The surface we're looking at belongs to the bacterial UPF0235 protein DDW17_04230, and it takes in several strands, a loop and one face of a helix. The binder covering it is a nanobody, numbered sequentially along its chain. All the structures and binding effects here were computed, and experiments would be needed to confirm them.

The target: MVKIALKVITNAKKREIKMEGSSLKIKLISSPGEGKANQELVNFLSSMFGVKKSEIKIIRGEKERKKLLSLPLDEEVFRRIIEKIQRLQ

The starting nanobody: QVQLQESGGGLVQAGGSLRLSCAASGRTSSIAAMGWFRQAPGKEREFVATIYLSDGTTYYTDSVKGRFTISRDNAKNTVYLQMNSLKPDDTAVYYCAASSIIGYGRDAFEFEAYWGQGTQVTVSS

The predicted pose of the binder on its target:
């Protein structure tokens, strides 16, 4: 289990994980609105990291752009997947 | 709990250098990232640099890139900020921060962090 701080950007043209301005940003297609963007976030991270949706928790910032999440991964695995994603962009 | 103690601040002329240190003590095994912030009079505290303790990955705010270097000594639970080519605009209280959260740049410290008491850096023209 790791705690991850990230920022969500809604109303994007496509879903994307990017490092911008020394921040990890998750771009989502959904409009801002409680529930829709968070469900898309969990679904997207589940797919990208190969983890169960039910094991992804929004610990803090449920209604905010800046979110703290818990993922069922080791830090090394998380970092490796991010590096792979950044290479394929 | 984690305690952080900064040192190395002082008065220096523009173009000069200083090296800040931050020693961590207490329950340090859970720390994933350490970093430096600064606060000038009348301004909000701003991010300066982060280092990940596991692999030494670093992040810097744009205004200090190429002038400041964050480094670590894991055996001493200590991080350093080497500040070169100092400018009057670098004048601030510099705060050390530590966090157990994986985040990039300033994000590692935005939800929970331990803070030092700060050390004054004054750059005269």
């Amino acid at each position: 289990m790791v705690k991850i701080a990230l920022k969500v950007i809604t109303n994007a043209k496509k879903r994307e994980i990017k490092m911008e301005g020394s921040s990890l940003k998750i771009k989502l297609i959904s409009s801002p609105g409680e529930g829709k963007a968070n469900q898309e976030l969990v679904n997207f991270l589940s797919s990208m990291f190969g983890v169960k949706k039910s094991e992804i928790k929004i610990i803090r910032g449920e209604k905010e752009r800046k979110k703290l999440l818990s993922l069922p991964l080791d830090e090394e695995v998380f970092r490796r997947i991010i590096e792979k994603i950044q290479r394929l962009q | 709990q984690v305690q952080l103690q900064e040192s190395g601040g002082g008065l220096v002329q523009a173009g000069g250098s200083l090296r800040l240190s931050c020693a961590a003590s207490g329950r340090t095994s859970s720390i994933a990232a350490m970093g430096w912030f600064r606060q000038a009079p009348g301004k909000e505290r701003e991010f300066v640099a982060t280092i990940y303790l596991s692999d030494g990955t670093t992040y810097y705010t744009d205004s200090v890139k190429g002038r400041f270097t964050i480094s670590r000594d894991n055996a001493k639970n200590t991080v350093y900020l080497q500040m070169n080519s100092l400018k009057p605009d670098d004048t601030a209280v510099y705060y050390c921060a530590a966090s157990s959260i994986i985040g990039y740049g300033r994000d590692a410290f935005e939800f929970e962090a331990y803070w030092g008491q700060g050390t004054q850096v004054t750059v005269s023209s």

At the outset, the nanobody's CDR3 lay along the target strand carrying Lys3 and Ala5, while CDR2 reached Glu75 and Arg79 on the target's helix. Each mutant was built on the baseline, the best design up to that point.

## Ala32Ser

We began with Ala32Ser in CDR1, where the alanine had no steady contact. For this variant, predicted affinity improved, and it became the baseline. Serine hydrogen-bonded to target Glu75, so the gain probably came from offering that carboxylate a hydroxyl.

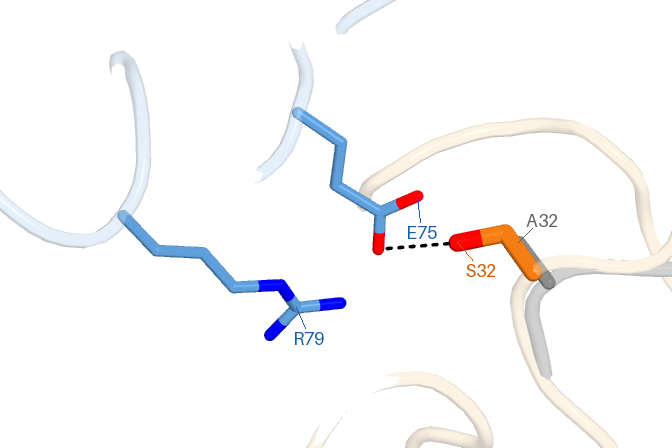
Ala32Ser near Glu75 and Arg79, with the old side chain gray, the new one orange and target residues blue. These views use one predicted model apiece and draw its polar contacts as dashes; the text follows the consensus of the predictions, so the two can differ.

## Tyr104Val

Tyr104Val changed a CDR3 ring that rested against target Met19, Leu24 and Phe78. My read of the prediction: probably a loss in affinity. Valine kept the first two but missed Phe78, and the nanobody's Ser32 lost its hydrogen bond. Valine may be too small for this greasy patch.

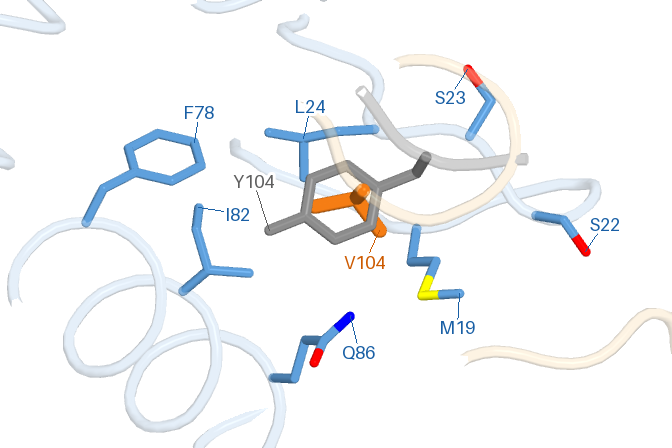
Tyr104Val among target Met19, Leu24 and Phe78.

## Tyr59His

Tyr59His replaced a CDR2 ring leaning on target Ser22. So edited, the nanobody was predicted to bind about as strongly, and the baseline stayed. Histidine only grazed Ser22, suggesting that contact was worth little.

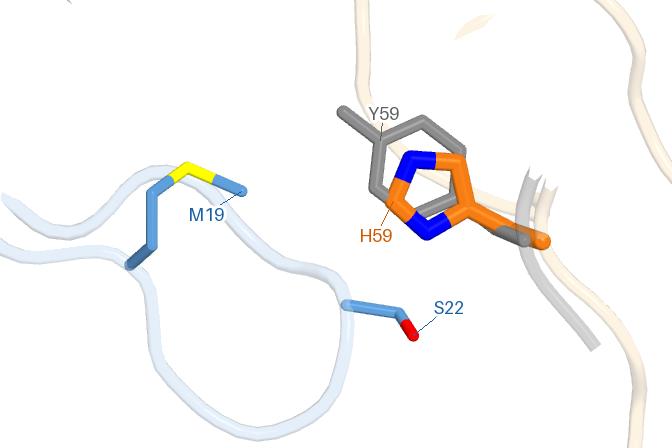
Tyr59His beside target Met19 and Ser22.

## Asp107Asn

Asp107Asn altered a CDR3 residue hydrogen-bonded to target Ser23. Computed affinity declined sharply. The hydrogen bond survived, so the contacts don't explain this. My guess is that the negative charge mattered, with target Lys7 nearby.

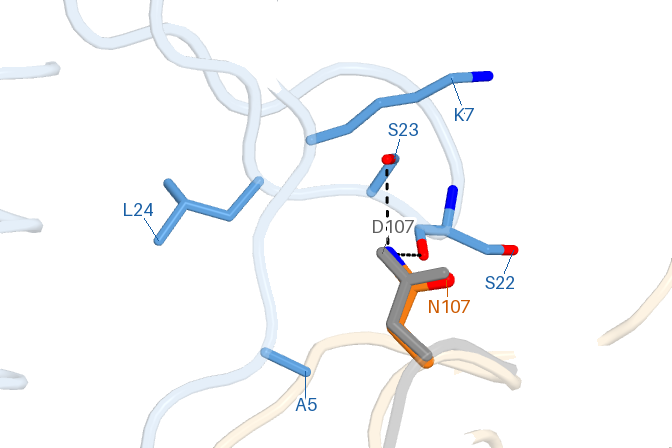
Asp107Asn near target Lys7 and Ser23.

## Ser32Thr + Ser54Lys + Tyr59Phe

Both serines here hydrogen-bonded to target Glu75, and Tyr59 touched target Ser22. My read of the model: probably no real difference, so the baseline stood. Thr32 sat against Glu75 without the bond, Lys54 skimmed Glu75 and Glu76, and Phe59 had no steady partner. Either those bonds were dispensable or the changes offset one another.

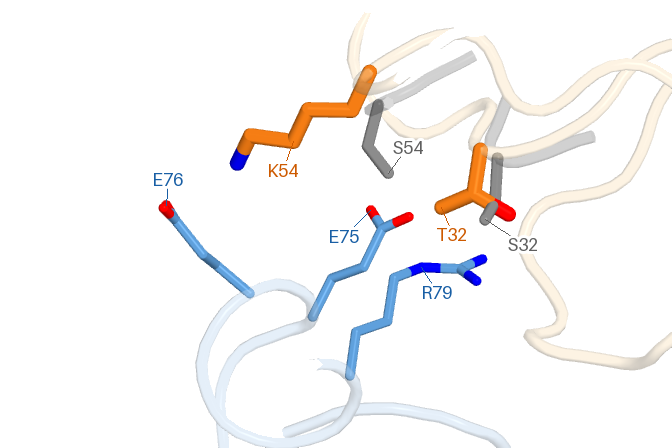
Ser54Lys and Ser32Thr near target Glu75, Glu76 and Arg79.

## Tyr52Arg

Tyr52Arg swapped out a CDR2 ring lying against target Arg79. With this edit, the nanobody was expected to bind more strongly, and we had a new baseline. Arginine lay against Arg79 too, bringing positive charges together. Arginines can stack, but these contacts don't really account for the gain.

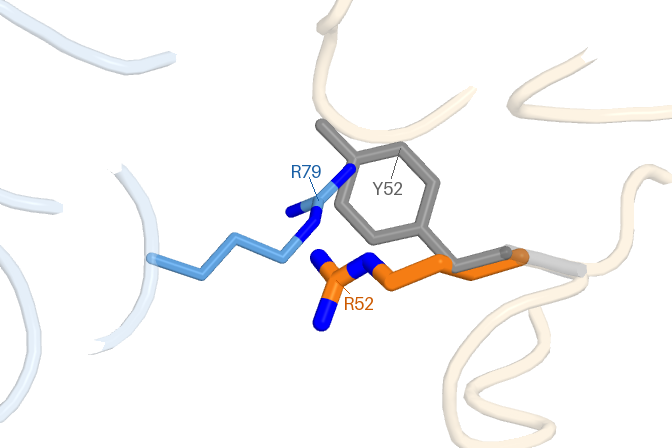
Tyr52Arg next to target Arg79.

## Ser54Arg + Gly105Asp + Asp107Glu

All three original residues now made only glancing contacts: Ser54 with the target's helix, Gly105 with target Ser22, and Asp107 with target Ala5, Ser22 and Ser23. Predicted affinity fell steeply, and the model couldn't place the nanobody reliably. Larger side chains may have crowded CDR3, but I can't single out one mutation.

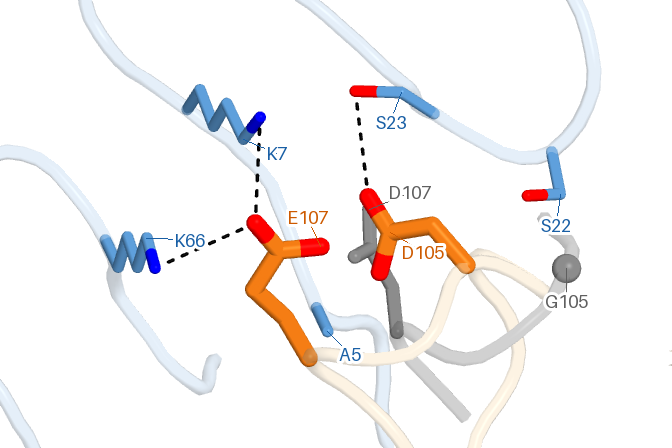
Asp107Glu and Gly105Asp near target Lys7, Ser22 and Ser23.

## Ile101Gln

Ile101Gln changed a CDR3 residue nestled against target Lys3, Ala5 and Leu68. Here's my read: probably weaker binding, as computed. Of those partners, glutamine kept only Leu68. A polar amide likely suits this small hydrophobic patch poorly.

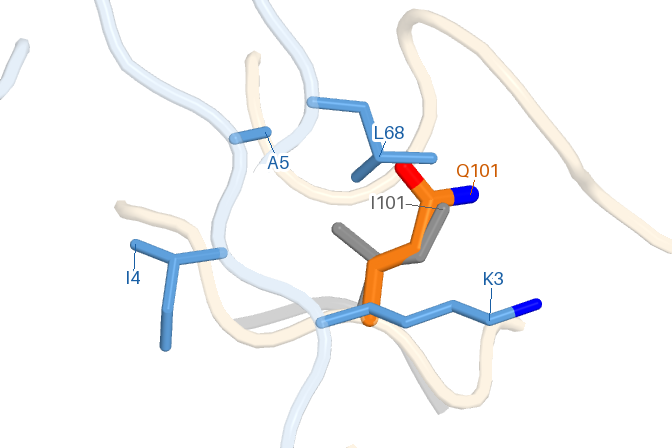
Ile101Gln among target Lys3, Ala5 and Leu68.

## Ser54Asp + Ile102Glu + Glu112Asp

Ser54 brushed the target's helix. In CDR3, Ile102 touched target Val2, Ile4, Glu75 and Phe78 and paired its backbone with Lys3 and Ala5, while Glu112 formed a salt bridge with Lys3. This mutant was predicted to bind far less strongly.

Asp54 and Glu102 both formed salt bridges with target Arg79, and Asp112 switched to target Arg60. But Glu102 lost Phe78 and sat near the negative Glu75. I suspect that charge in a largely hydrophobic site, though it wasn't tested alone.

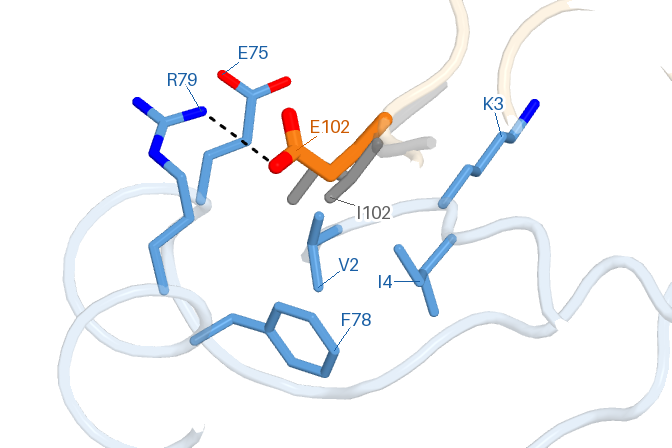
Ile102Glu among target Ile4, Glu75, Phe78 and Arg79.

## Ser32Asn + Arg52Trp + Tyr104Thr

Ser32 bonded to target Glu75, Arg52 met target Arg79, and Tyr104 covered target Met19 and Ser22 through Leu24. Modelled affinity dropped heavily, with no trustworthy complex to inspect. Losing the ring at 104 may have contributed, but the three effects can't be separated.

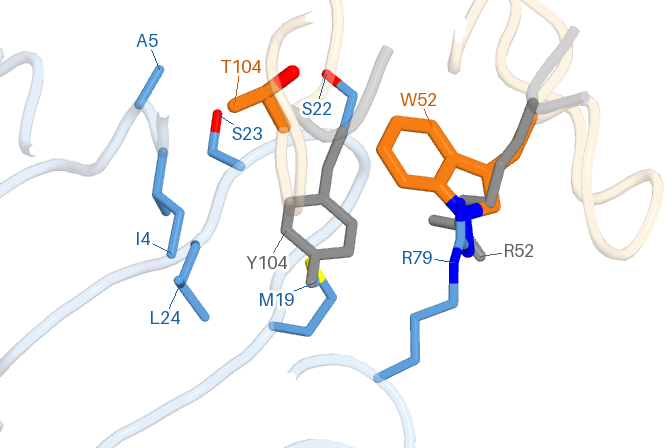
Tyr104Thr and Arg52Trp near target Met19, Leu24 and Arg79.

## Tyr104Val with Arg52 present

Tyr104Val came up again, with the tyrosine now touching target Met19, Ser22, Ser23 and Leu24. My reading of the prediction: probably a loss. Valine kept all four neighbors, so the contacts alone offer no explanation; perhaps it covered them less fully.

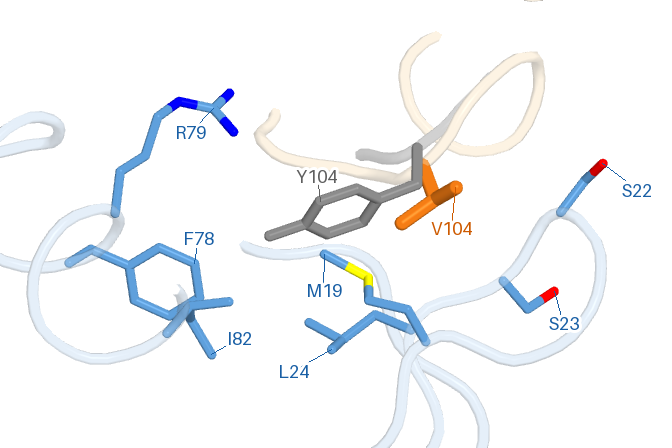
Tyr104Val beside target Met19, Ser22, Ser23 and Leu24.

## Glu112Trp

Glu112Trp replaced the glutamate paired with target Lys3. So changed, the nanobody was expected to bind much more weakly, and its placement became uncertain. The lost charge, the added bulk or both could be responsible.

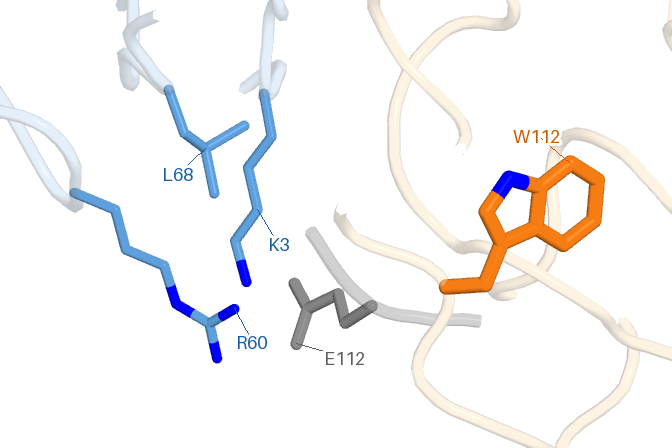
Glu112Trp near target Lys3, Arg60 and Leu68.

## Ile102Asn

Ile102Asn changed the side chain tucked among target Val2, Ile4, Glu75 and Phe78. Predicted affinity declined. Asparagine kept the backbone pairing and added a hydrogen bond to the backbone of target Lys3, but lost Phe78, while the nanobody's Ile101 slipped off Lys3 and Ala5. The new bond apparently couldn't repay the lost hydrophobic contact.

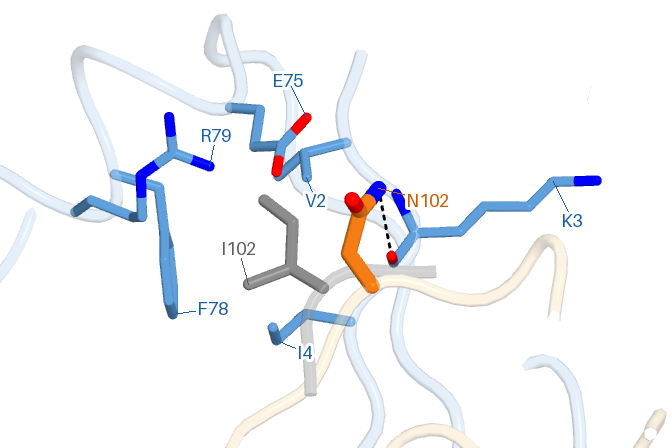
Ile102Asn among target Val2, Lys3, Ile4 and Phe78.

## Phe111Arg

Phe111Arg replaced a CDR3 ring set among target Ala5, Arg60, Lys66, Lys67 and Leu68. My read of the calculation: probably a large loss. Arginine gained a salt bridge to Glu64 and a bond to the Lys66 backbone, but lost Ala5, Lys67 and the backbone bond to Arg60. The carbon stems of those basic residues likely welcome a ring more than another positive charge.

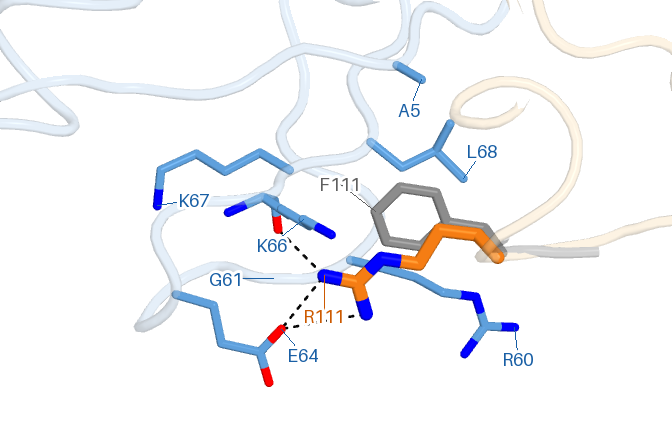
Phe111Arg among target Arg60, Glu64, Lys66 and Leu68.

## Tyr59Val + Ile101Val + Tyr104Phe

Tyr59 met target Ser22, Ile101 met target Lys3, Ala5 and Leu68, and Tyr104 spanned target Met19 and Ser22 through Leu24. With these edits, the nanobody was predicted to bind more strongly, and the mutant became the baseline.

Val59 hardly reached Ser22, and Val101 kept all three partners. Phe104 gave up Ser23 but reached Phe78 and Ile82, and the backbone of the nanobody's Gly103 bonded to target Arg79. Shedding the hydroxyl may have let the ring settle toward the helix, though the credit belongs to the trio.

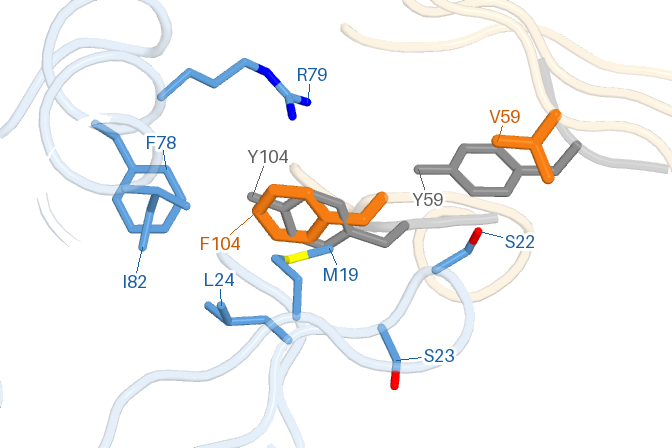
Tyr104Phe and Tyr59Val near target Met19, Ser22, Phe78 and Ile82.

## Ser32Ala + Leu53Thr + Phe104Tyr

Ser32 bonded to target Glu75, Leu53 in CDR2 had no steady partner, and Phe104 reached target Phe78 and Ile82. Computed affinity declined sharply. Ala32 lost the bond, Thr53 still had no stable contact, and Tyr104 left both helix residues. The nanobody's Arg52 and Gly103 also let go of target Arg79. A looser grip on the helix seems the likely cause.

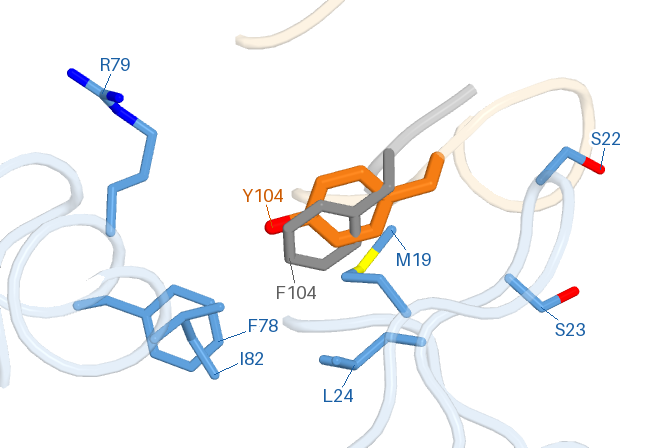
Phe104Tyr near target Leu24, Phe78 and Ile82.

## Ile102Asn + Gly103Asn + Asp107Tyr

Ile102 sat between the target's strand and helix, Gly103 bonded to target Arg79, and Asp107 touched target Ala5. My read of the prediction: probably a major loss, with no dependable binding arrangement. Ile102Asn had hurt on its own earlier, and the other two may have compounded it.

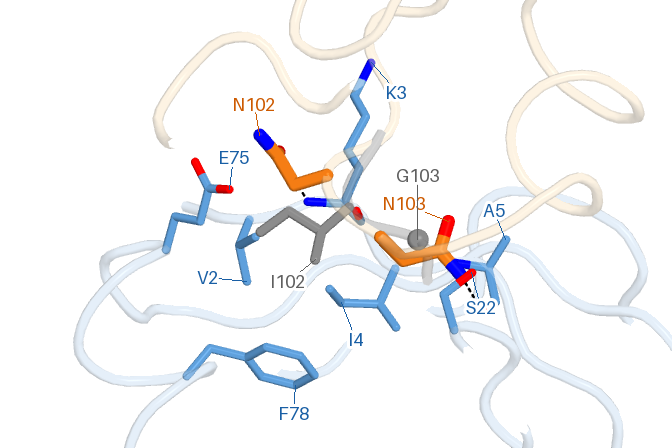
Ile102Asn and Gly103Asn near target Ile4, Glu75 and Phe78.

## Arg52Asn + Ile102Val + Asp107Trp

Arg52 rested on target Arg79, Ile102 reached target Val2, Ile4, Glu75 and Phe78, and Asp107 met target Ala5. Edited this way, the nanobody was expected to bind far less strongly, and no convincing complex emerged. Losing the charge at 107 is one candidate, but none of these mutations was isolated.

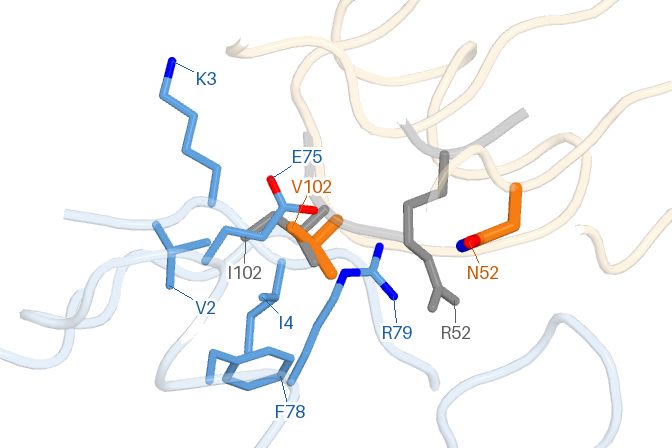
Ile102Val and Arg52Asn near target Ile4, Phe78 and Arg79.

## What this target wants

The best design carried Ala32Ser + Tyr52Arg + Tyr59Val + Ile101Val + Tyr104Phe. It was predicted to bind far better than the start, with a confidently modelled interface.

Its sequence: QVQLQESGGGLVQAGGSLRLSCAASGRTSSISAMGWFRQAPGKEREFVATIRLSDGTTVYTDSVKGRFTISRDNAKNTVYLQMNSLKPDDTAVYYCAASSVIGFGRDAFEFEAYWGQGTQVTVSS

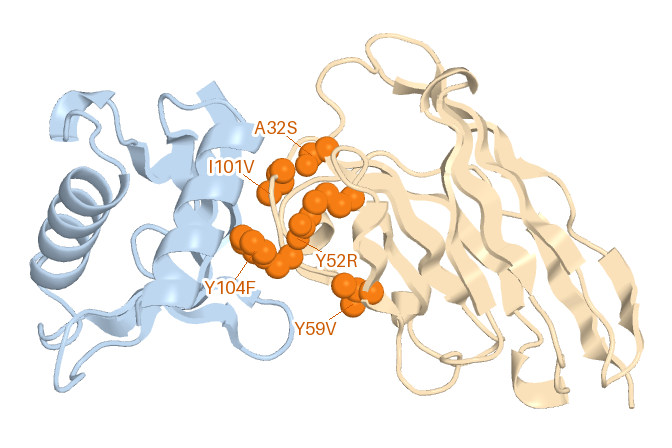
The final complex, with the target pale blue, the nanobody pale orange and side chains that differ from the start as orange spheres.

The predictions favor a hydrophobic CDR3 core. That means valine or isoleucine at 101 against target Ala5 and Leu68, and isoleucine at 102, filling the space by target Ile4 and Phe78 while its backbone pairs with the strand. It also means rings at 104, where the best design's phenylalanine reached target Phe78 and Ile82, and at 111, among the target's basic side chains.

Around that core, they favor serine at 32 facing target Glu75, arginine at 52 beside target Arg79, aspartate at 107, and glutamate at 112 for target Lys3. Position 59 looked tolerant. They argue against polar or charged side chains in the core, shrinking 104 and giving up the acids at 107 or 112. In these models, new salt bridges and hydrogen bonds did not rescue mutants that gave up hydrophobic contact in the core.